# Changing an antibody Fv against an archaeal DUF4258 protein

The target is a DUF4258 domain-containing protein from a Candidatus Pacearchaeota archaeon, possibly just one domain of it.

Target sequence: MKIILTQHVKEQMEERGISEDEIINTIKYPENTRKIDELYYAQKKTAQGTIEVVYEKQSYIKVITVYPL

Starting Fv: VH: QVQLQESGPGLVKPSETLSLTCTVSGGSIDIHPWSWIRQPPGKGLEWIGYILNPEYAKYNPSLKSRVTISVDTAKNQFSLNLNSVTAADTAVYYCARLDIRVDSSGIYVFVMDVWGQGTPVTVSS VL: DIVMTQSPLSLPVTPGEPASMSCRSSQSLVDSDGNNYLDWYLQKPGQSPQLLIYLVSNRASGVSDRFSGSGSGTNFTLKISRVEAEDVGVYYCMQLLQLPRTFGPGTKVDIK

Predicted structure:
């Protein structure tokens, strides 16, 4: 499954100290997932606290935003 | 209490760009998706699109090549630009806030829970 | 695009009586979660639309329990148990299963 990170998300990752591996693991092995309309809100605990990854799912996964909770 | 107010020119010439702004008061623009909807005279509602963040917006395919929705967080505003207008674009334009609702089964949905008053736009020579 | 239709397009009502209107979709509004993705909006004369019911049957905040929604698949119903003068307006159903979001043409409720 291809996962696409936009420039906006890459800037959020640097600003917030969230790694690509943490995003991928949250999408693949979430502790909680909600679907709201066409968007998925996945959560997972990391060493720094819980993060939420918002993504759209089609033939690929487009990561829309990521932030700590 | 959150309030939305549309603003912009009421008259636009054919082939020009329609530009509207929705000003959000009583709440932050950062924590919601935002939508535009229009209603031609004497007709029903047509969904134009919504924006979640500067890099994520979705548009009605019927307008996709001509429409842009954008957000200005510093001004607490979001905007609609519709290029190359014709008489068919004459309508009342509404902005709306999307917010989350959940049912008893734990299903989440975005609803348009707060609407602006609407602003009439006429496309005419 | 999912096409939404509504009947009747004009619904004259008598205060105190029940009223009922229908909404149909060109394809099922059921998602993989088993829920039906249909909302109802009311536009009173001279006003902006307002959310009335979400996800078929859930009343929005402040909406009277005189309103009830039901249905599944492609066929949905909005009922008013006792019509009041303030219920006049155009009732729109909207599907939110997929983009673009699409509205029905509306049922105009008027007092006889």
């Amino acid at each position: 499954m291809k996962i696409i990170l936009t420039q906006h998300v890459k800037e959020q990752m640097e600003e917030r100290g969230i790694s690509e591996d943490e995003i991928i693991n949250t999408i693949k092995y979430p502790e909680n997932t909600r679907k709201i309309d066409e968007l998925y809100y996945a959560q997972k605990k990391t060493a720094q606290g819980t993060i939420e990854v918002v993504y759209e799912k089609q033939s690929y996964i487009k990561v829309i935003t990521v932030y700590p909770l | 209490q959150v309030q939305l107010q549309e603003s912009g020119p009421g008259l636009v010439k054919p082939s020009e760009t329609l530009s509207l702004t929705c000003t959000v008061s009583g709440g932050s623009i950062d924590i919601h998706p935002w939508s535009w909807i229009r209603q031609p005279p004497g007709k029903g509602l047509e969904w134009i699109g919504y924006i979640l963040n500067p890099e994520y917006a979705k548009y009605n395919p019927s307008l996709k090549s001509r429409v842009t929705i954008s957000v200005d967080t510093a001004k607490n505003q979001f905007s609609l630009n519709l290029n190359s207008v014709t008489a068919a674009d004459t309508a009342v334009y509404y902005c709306a806030r999307l917010d989350i609702r959940v049912d008893s089964s734990g299903i989440y949905v975005f609803v348009m829970d707060v609407w602006g008053q609407g602003t009439p736009v006429t496309v005419s020579s | 695009d999912i096409v939404m239709t509504q009947s009747p397009l004009s619904l004259p009502v008598t205060p105190g009586e029940p009223a009922s209107m229908s909404c149909r979709s060109s394809q099922s509004l059921v998602d993989s979660d088993g829920n039906n993705y249909l909302d109802w909006y009311l536009q009173k004369p001279g006003q902006s639309p307002q959310l009335l019911i979400y996800l078929v049957s859930n009343r929005a905040s402040g909406v009277s329990d005189r309103f009830s929604g039901s249905g599944s698949g492609t066929n949905f119903t909005l009922k008013i148990s006792r019509v009041e003068a303030e219920d006049v307006g155009v009732y729109y159903c909207m599907q939110l299963l997929q983009l673009p979001r699409t509205f029905g043409p509306g049922t105009k409720v008027d007092i006889k």

HC and LC mark the binder's heavy and light chains, numbered sequentially rather than by an antibody scheme. All structures and outcomes here are computed, not measured.

The starting design leans on CDR-H2. HC Leu52 and Tyr56 rest on target Ile64, and Tyr56 also covers Leu39 and hydrogen-bonds to Glu56. HC Tyr50 bonds to target Glu38, HC Asn53 to the Ile64 backbone, and HC Glu55 to Thr6 and the His8 backbone. In CDR-H3, HC Ile100, Tyr108 and Phe110 gather around target Ile36. Salt bridges join HC Lys58 to target Glu56 and LC Arg101 to target Asp37.

Each trial is compared with the parent sequence, the best design so far.

## Trial 1

Is binding gained or reduced with HC Phe110Asp/LC Asp33Lys/LC Arg101Lys?

Prediction: Reduced. No reliable pose emerges. HC Phe110 lies against target Ile36, and an aspartate there would remove that hydrophobic contact and put negative charge near target Asp37. This is a plausible cause, but the three changes are not separated.

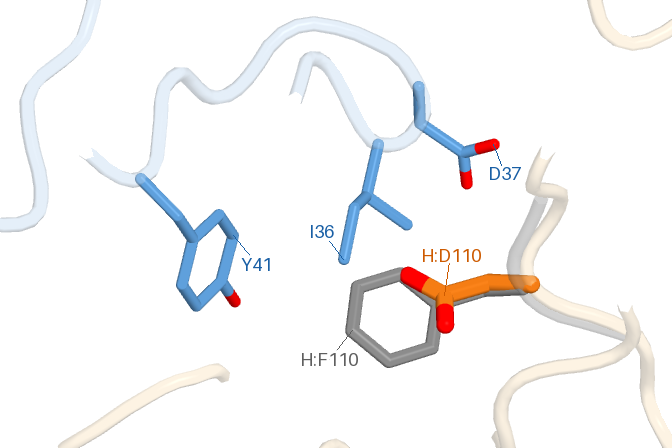
HC Phe110Asp, laid onto the parent's pose near target Ile36, Asp37 and Tyr41, with the old side chain gray, the new one orange and target residues blue. Dashes in these pictures mark polar contacts in a single prediction; some don't hold up in repeat predictions, and the text doesn't count them.

## Trial 2

Is HC Glu55Arg/HC Tyr56Ser/LC Leu96Ile expected to be a poorer binder than the parent sequence?

Prediction: Yes, poorer. The model cannot place it confidently. Arginine cannot accept hydrogen bonds as HC Glu55 does, and serine is too small to cover target Leu39 and Ile64. Either could matter, as could the change at LC Leu96, which only grazes target Asp37.

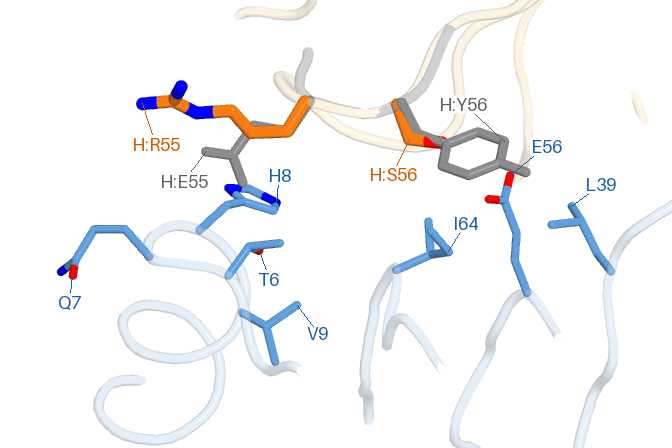
HC Tyr56Ser and Glu55Arg near target Thr6, His8, Leu39, Glu56 and Ile64.

## Trial 3

Will LC Arg101Lys let the binder engage the target more strongly?

Prediction: No, about as strongly. Lysine in this CDR-L3 position keeps the salt bridge to target Asp37, suggesting that either positive side chain serves. The parent sequence stays.

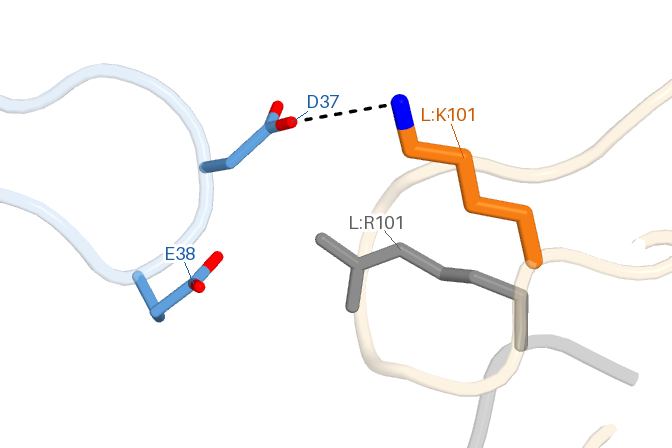
LC Arg101Lys beside target Asp37 and Glu38.

## Trial 4

Should I prioritize HC Tyr56Asp when choosing which binders to make?

Prediction: No, modelled binding falls. This change alone leaves the pose uncertain. Aspartate gives up the ring that covers target Leu39 and Ile64 and would face the like charge of target Glu56, so it probably suits neither part of this patch.

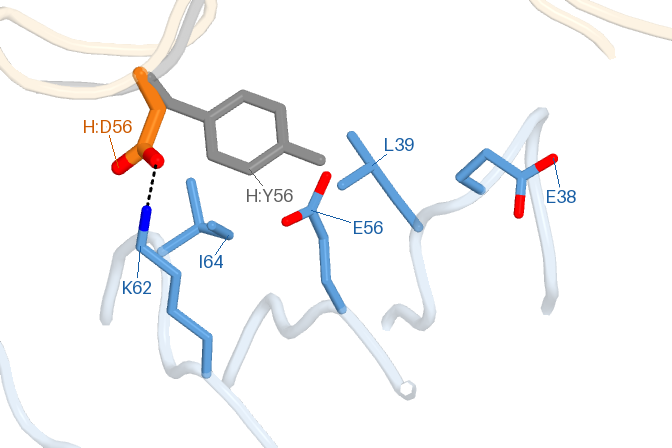
HC Tyr56Asp among target Glu38, Leu39, Glu56, Lys62 and Ile64.

## Trial 5

Does HC Tyr108Arg/HC Phe110Trp/LC Arg101Gln leave binding intact?

Prediction: No, it impairs binding. No dependable pose is found. HC Tyr108 lies against target Arg34, which might repel an arginine; tryptophan adds bulk beside target Ile36; and neutral glutamine cannot form the salt bridge to target Asp37. Any of these could contribute.

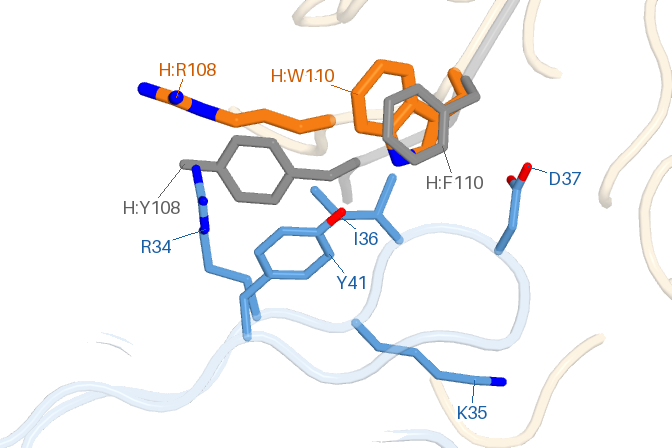
HC Tyr108Arg and Phe110Trp, laid onto the parent's pose near target Arg34, Ile36 and Asp37.

## Trial 6

Would dropping LC Tyr37Phe from the panel mean missing a better binder?

Prediction: No, it binds about the same. Neither ring makes steady target contact from this CDR-L1 position, so the hydroxyl seems dispensable. HC Glu55 picks up a contact with target Gln7, without evident benefit.

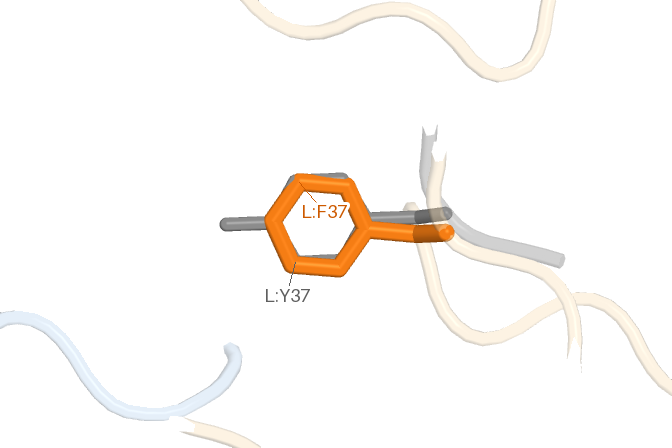
LC Tyr37Phe, with no target residue close enough to draw.

## Trial 7

Is binding gained or reduced with HC Phe110Leu/LC Asp31Lys/LC Arg101Gly?

Prediction: Greatly reduced. The model finds no convincing placement. Glycine removes the salt bridge to target Asp37, LC Lys31 would bring positive charge toward target Lys35, and leucine reshapes the contact with target Ile36. Their individual effects are unknown.

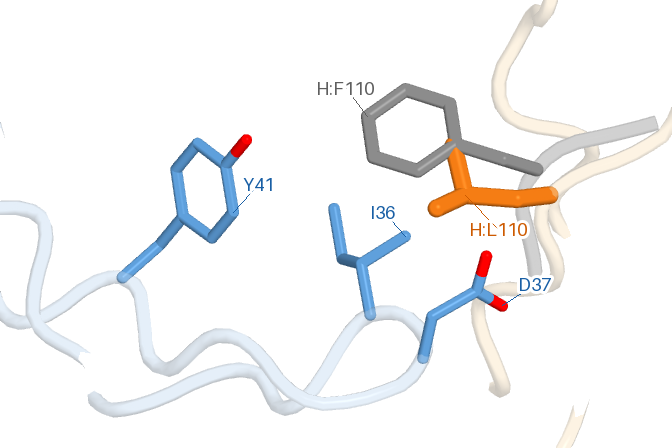
HC Phe110Leu, laid onto the parent's pose near target Ile36, Asp37 and Tyr41.

## Trial 8

Is HC Tyr56Trp/Ile100Tyr/Phe110His expected to be a poorer binder than the parent sequence?

Prediction: No, an equivalent one. HC Trp56 keeps tyrosine's contacts, including the hydrogen bond to target Glu56, and also reaches Glu38. HC Tyr100 and His110 still meet target Ile36, and His110 adds a hydrogen bond to Asp37. The set is tolerated, though gains and losses could be cancelling, and it is not carried forward.

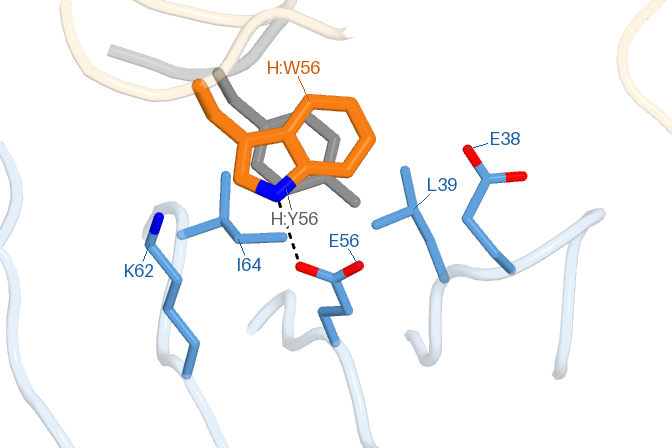
HC Tyr56Trp among target Glu38, Leu39, Glu56, Lys62 and Ile64.

## Trial 9

Will HC Phe110Asn let the binder engage the target more strongly?

Prediction: Yes, more strongly. The position trades its contact with target Ile36 for packing and hydrogen bonds with Asp37, one involving backbone. A small neutral amide can donate to that carboxylate, unlike phenylalanine or the aspartate of trial 1, which may explain the gain. This variant becomes the parent sequence.

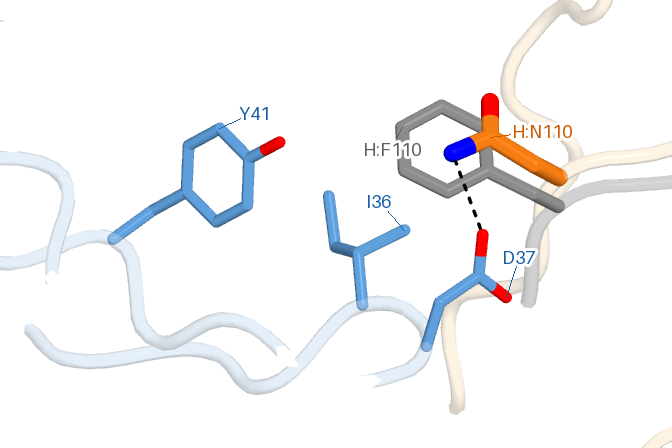
HC Phe110Asn near target Ile36, Asp37 and Tyr41.

## Trial 10

Should I prioritize HC Asn53Ser/Tyr56Phe/Val109Thr?

Prediction: No, modelled binding falls. The pose becomes uncertain. Serine may be too short to reach the target Ile64 backbone, and phenylalanine lacks the hydroxyl that bonds to target Glu56. HC Val109 only skims target Ile36 and Asp37, but its change cannot be ruled out.

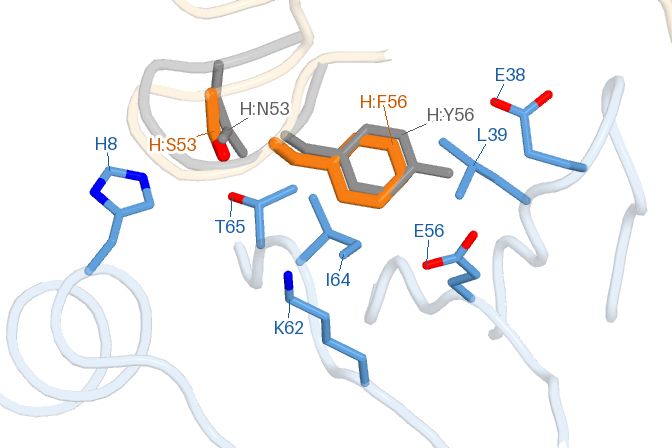
HC Tyr56Phe and Asn53Ser near target His8, Leu39, Glu56 and Ile64.

## Trial 11

Does HC Pro33Leu/HC Pro54Lys/LC Arg101Lys leave binding intact?

Prediction: Yes, and it improves it greatly. Neither proline makes steady target contact, whereas HC Leu33 in CDR-H1 brushes target Ile36, Leu39 and Tyr41, and HC Lys54 in CDR-H2 rests on His8. LC Lys101 keeps the salt bridge to target Asp37 but not the parent's second one, to Glu38.

The pose shifts. HC Asp30 gains a salt bridge to target Arg16, HC Ile31 meets Tyr67, and HC Tyr50 switches from Glu38 to Asp37. HC Tyr56 loses its bond to target Glu56, and HC Tyr108 leaves Ile36. Removing the prolines may let the loops settle differently, but no change is isolated on this parent. All three are carried forward.

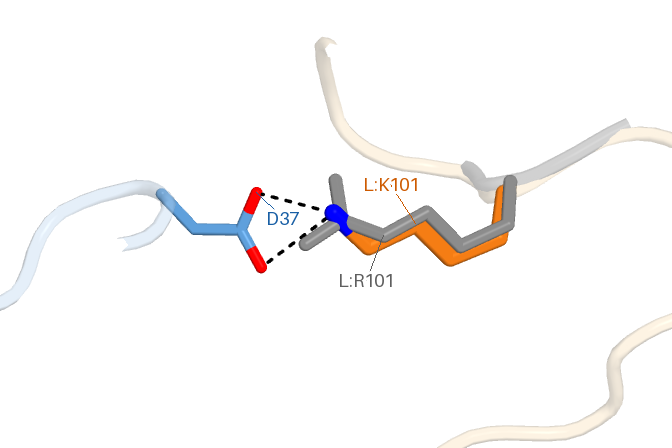
LC Arg101Lys beside target Asp37, with the old binder laid onto the new pose.

## Trial 12

Would dropping LC Leu96Thr from the panel mean missing a better binder?

Prediction: No, binding declines. Leucine and threonine both make only glancing contact with target Asp37 from CDR-L3, so the contacts do not explain the loss.

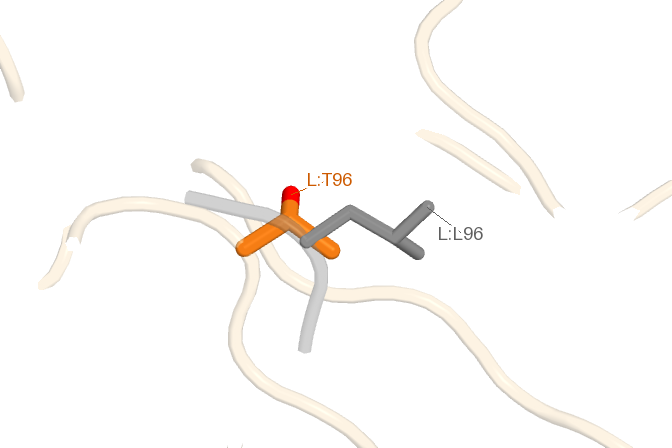
LC Leu96Thr, with no target residue close enough to draw.

## Trial 13

Is binding gained or reduced with HC Trp34Leu/HC Ile107Val/LC Asp33Lys?

Prediction: Reduced. None of these positions steadily touches the target, before or after. Yet HC Tyr50 loses its bond to target Asp37, HC Ile100 its backbone bond to Arg34, and HC Glu55 its contact with Ile64. HC Tyr108 regains target Ile36 and HC Asn110 bonds to Asp37, evidently without compensating. An indirect effect on loop shape is plausible.

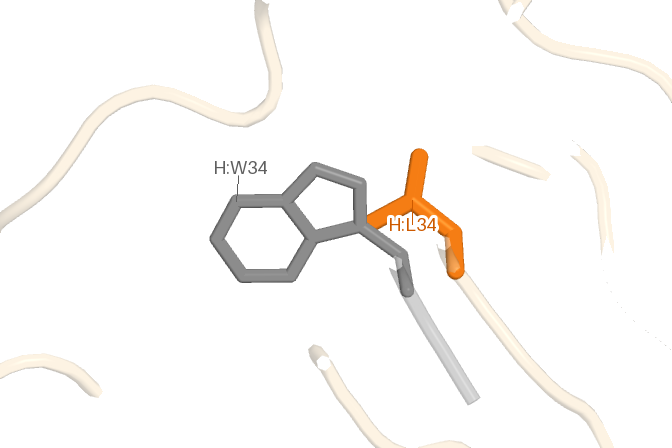
HC Trp34Leu, with no target residue close enough to draw.

## Trial 14

Is HC Asp103Asn/HC Val109Thr/LC Leu96Thr expected to be a poorer binder than the parent sequence?

Prediction: Yes, much poorer. HC position 103 stays without steady contact, LC 96 still grazes target Asp37, and HC 109 moves its light touch from Arg34 to Ile36. Despite some gains elsewhere, the HC Asp30 salt bridge to target Arg16 goes, along with HC Tyr50's bond to Asp37 and HC Glu55's packing on Lys62. LC Leu96Thr, unfavorable alone, probably contributes.

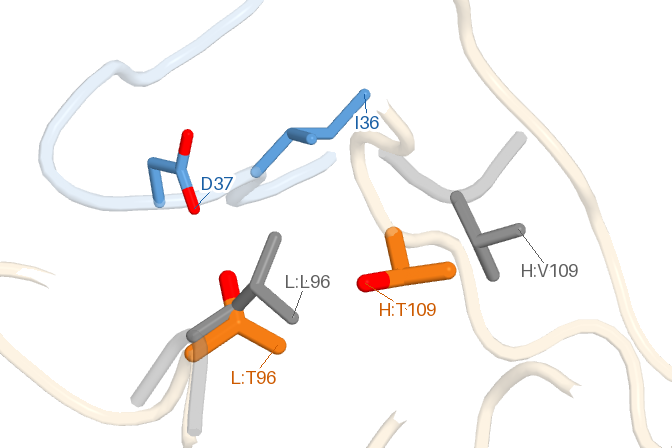
HC Val109Thr and LC Leu96Thr near target Ile36 and Asp37, with the old binder laid onto the new pose.

## Trial 15

Will HC Val109Thr let the binder engage the target more strongly?

Prediction: No, far less strongly. Swapping one methyl for a hydroxyl again moves the light contact from target Arg34 to Ile36. HC Tyr108 and Asn110 regain the same contacts as in trial 13, while HC Tyr50 loses target Asp37 and HC Glu55 its packing on Lys62 and Ile64. Valine may help hold CDR-H3 in shape, and this change could account for much of trial 14's loss.

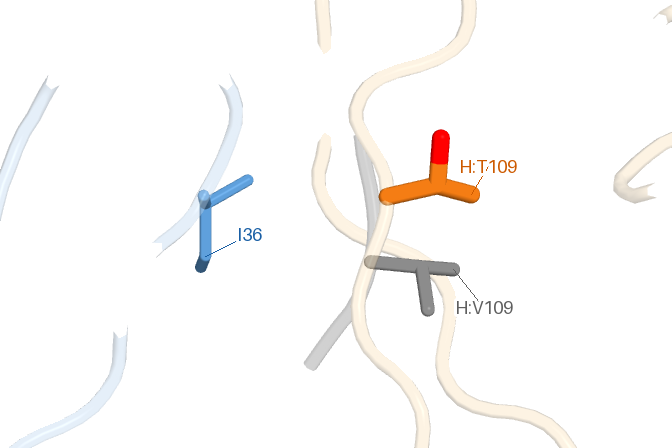
HC Val109Thr near target Ile36, with the old binder laid onto the new pose.

## What the target wants

The best design comes from trial 11 and carries HC Pro33Leu/HC Pro54Lys/HC Phe110Asn/LC Arg101Lys. Its interface is confidently modelled, and it is predicted to bind far better than the start.

Final Fv: VH: QVQLQESGPGLVKPSETLSLTCTVSGGSIDIHLWSWIRQPPGKGLEWIGYILNKEYAKYNPSLKSRVTISVDTAKNQFSLNLNSVTAADTAVYYCARLDIRVDSSGIYVNVMDVWGQGTPVTVSS VL: DIVMTQSPLSLPVTPGEPASMSCRSSQSLVDSDGNNYLDWYLQKPGQSPQLLIYLVSNRASGVSDRFSGSGSGTNFTLKISRVEAEDVGVYYCMQLLQLPKTFGPGTKVDIK

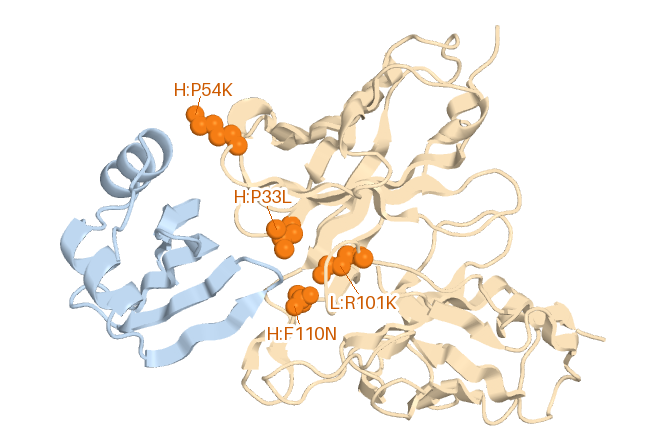
The final complex, with the target pale blue, the binder pale orange and side chains that differ from the start as orange spheres.

The predictions favor hydrophobic cover for the target's strands: HC Leu52 and a large aromatic at HC 56 over Ile64 and Leu39, HC Ile100 on Ile36 and Tyr41, and HC Ile31 on Tyr67. Backbone hydrogen bonds, from HC Asn53 to target Ile64 and from HC Ile100 and Tyr108 to target Arg34, complete this core.

Around it, they favor complementary charge. Target Asp37 takes lysine or arginine at LC 101 and a hydrogen bond from HC Tyr50. HC Lys58 pairs with target Glu38 and Glu56, HC Arg101 with Glu52, HC Glu55 with Lys62, and HC Asp30 with Arg16. Asparagine is preferred over phenylalanine at HC 110, although in the final pose it packs on target Ile36 rather than bonding to Asp37. HC Leu33 and Lys54 are favored over the prolines, but only as part of a set.

The predictions argue against aspartate at HC 56 and, less directly, against removing the positive charge at LC 101. They also disfavor threonine at HC 109 and LC 96, where hydrophobic side chains seem to matter despite scarcely meeting the target.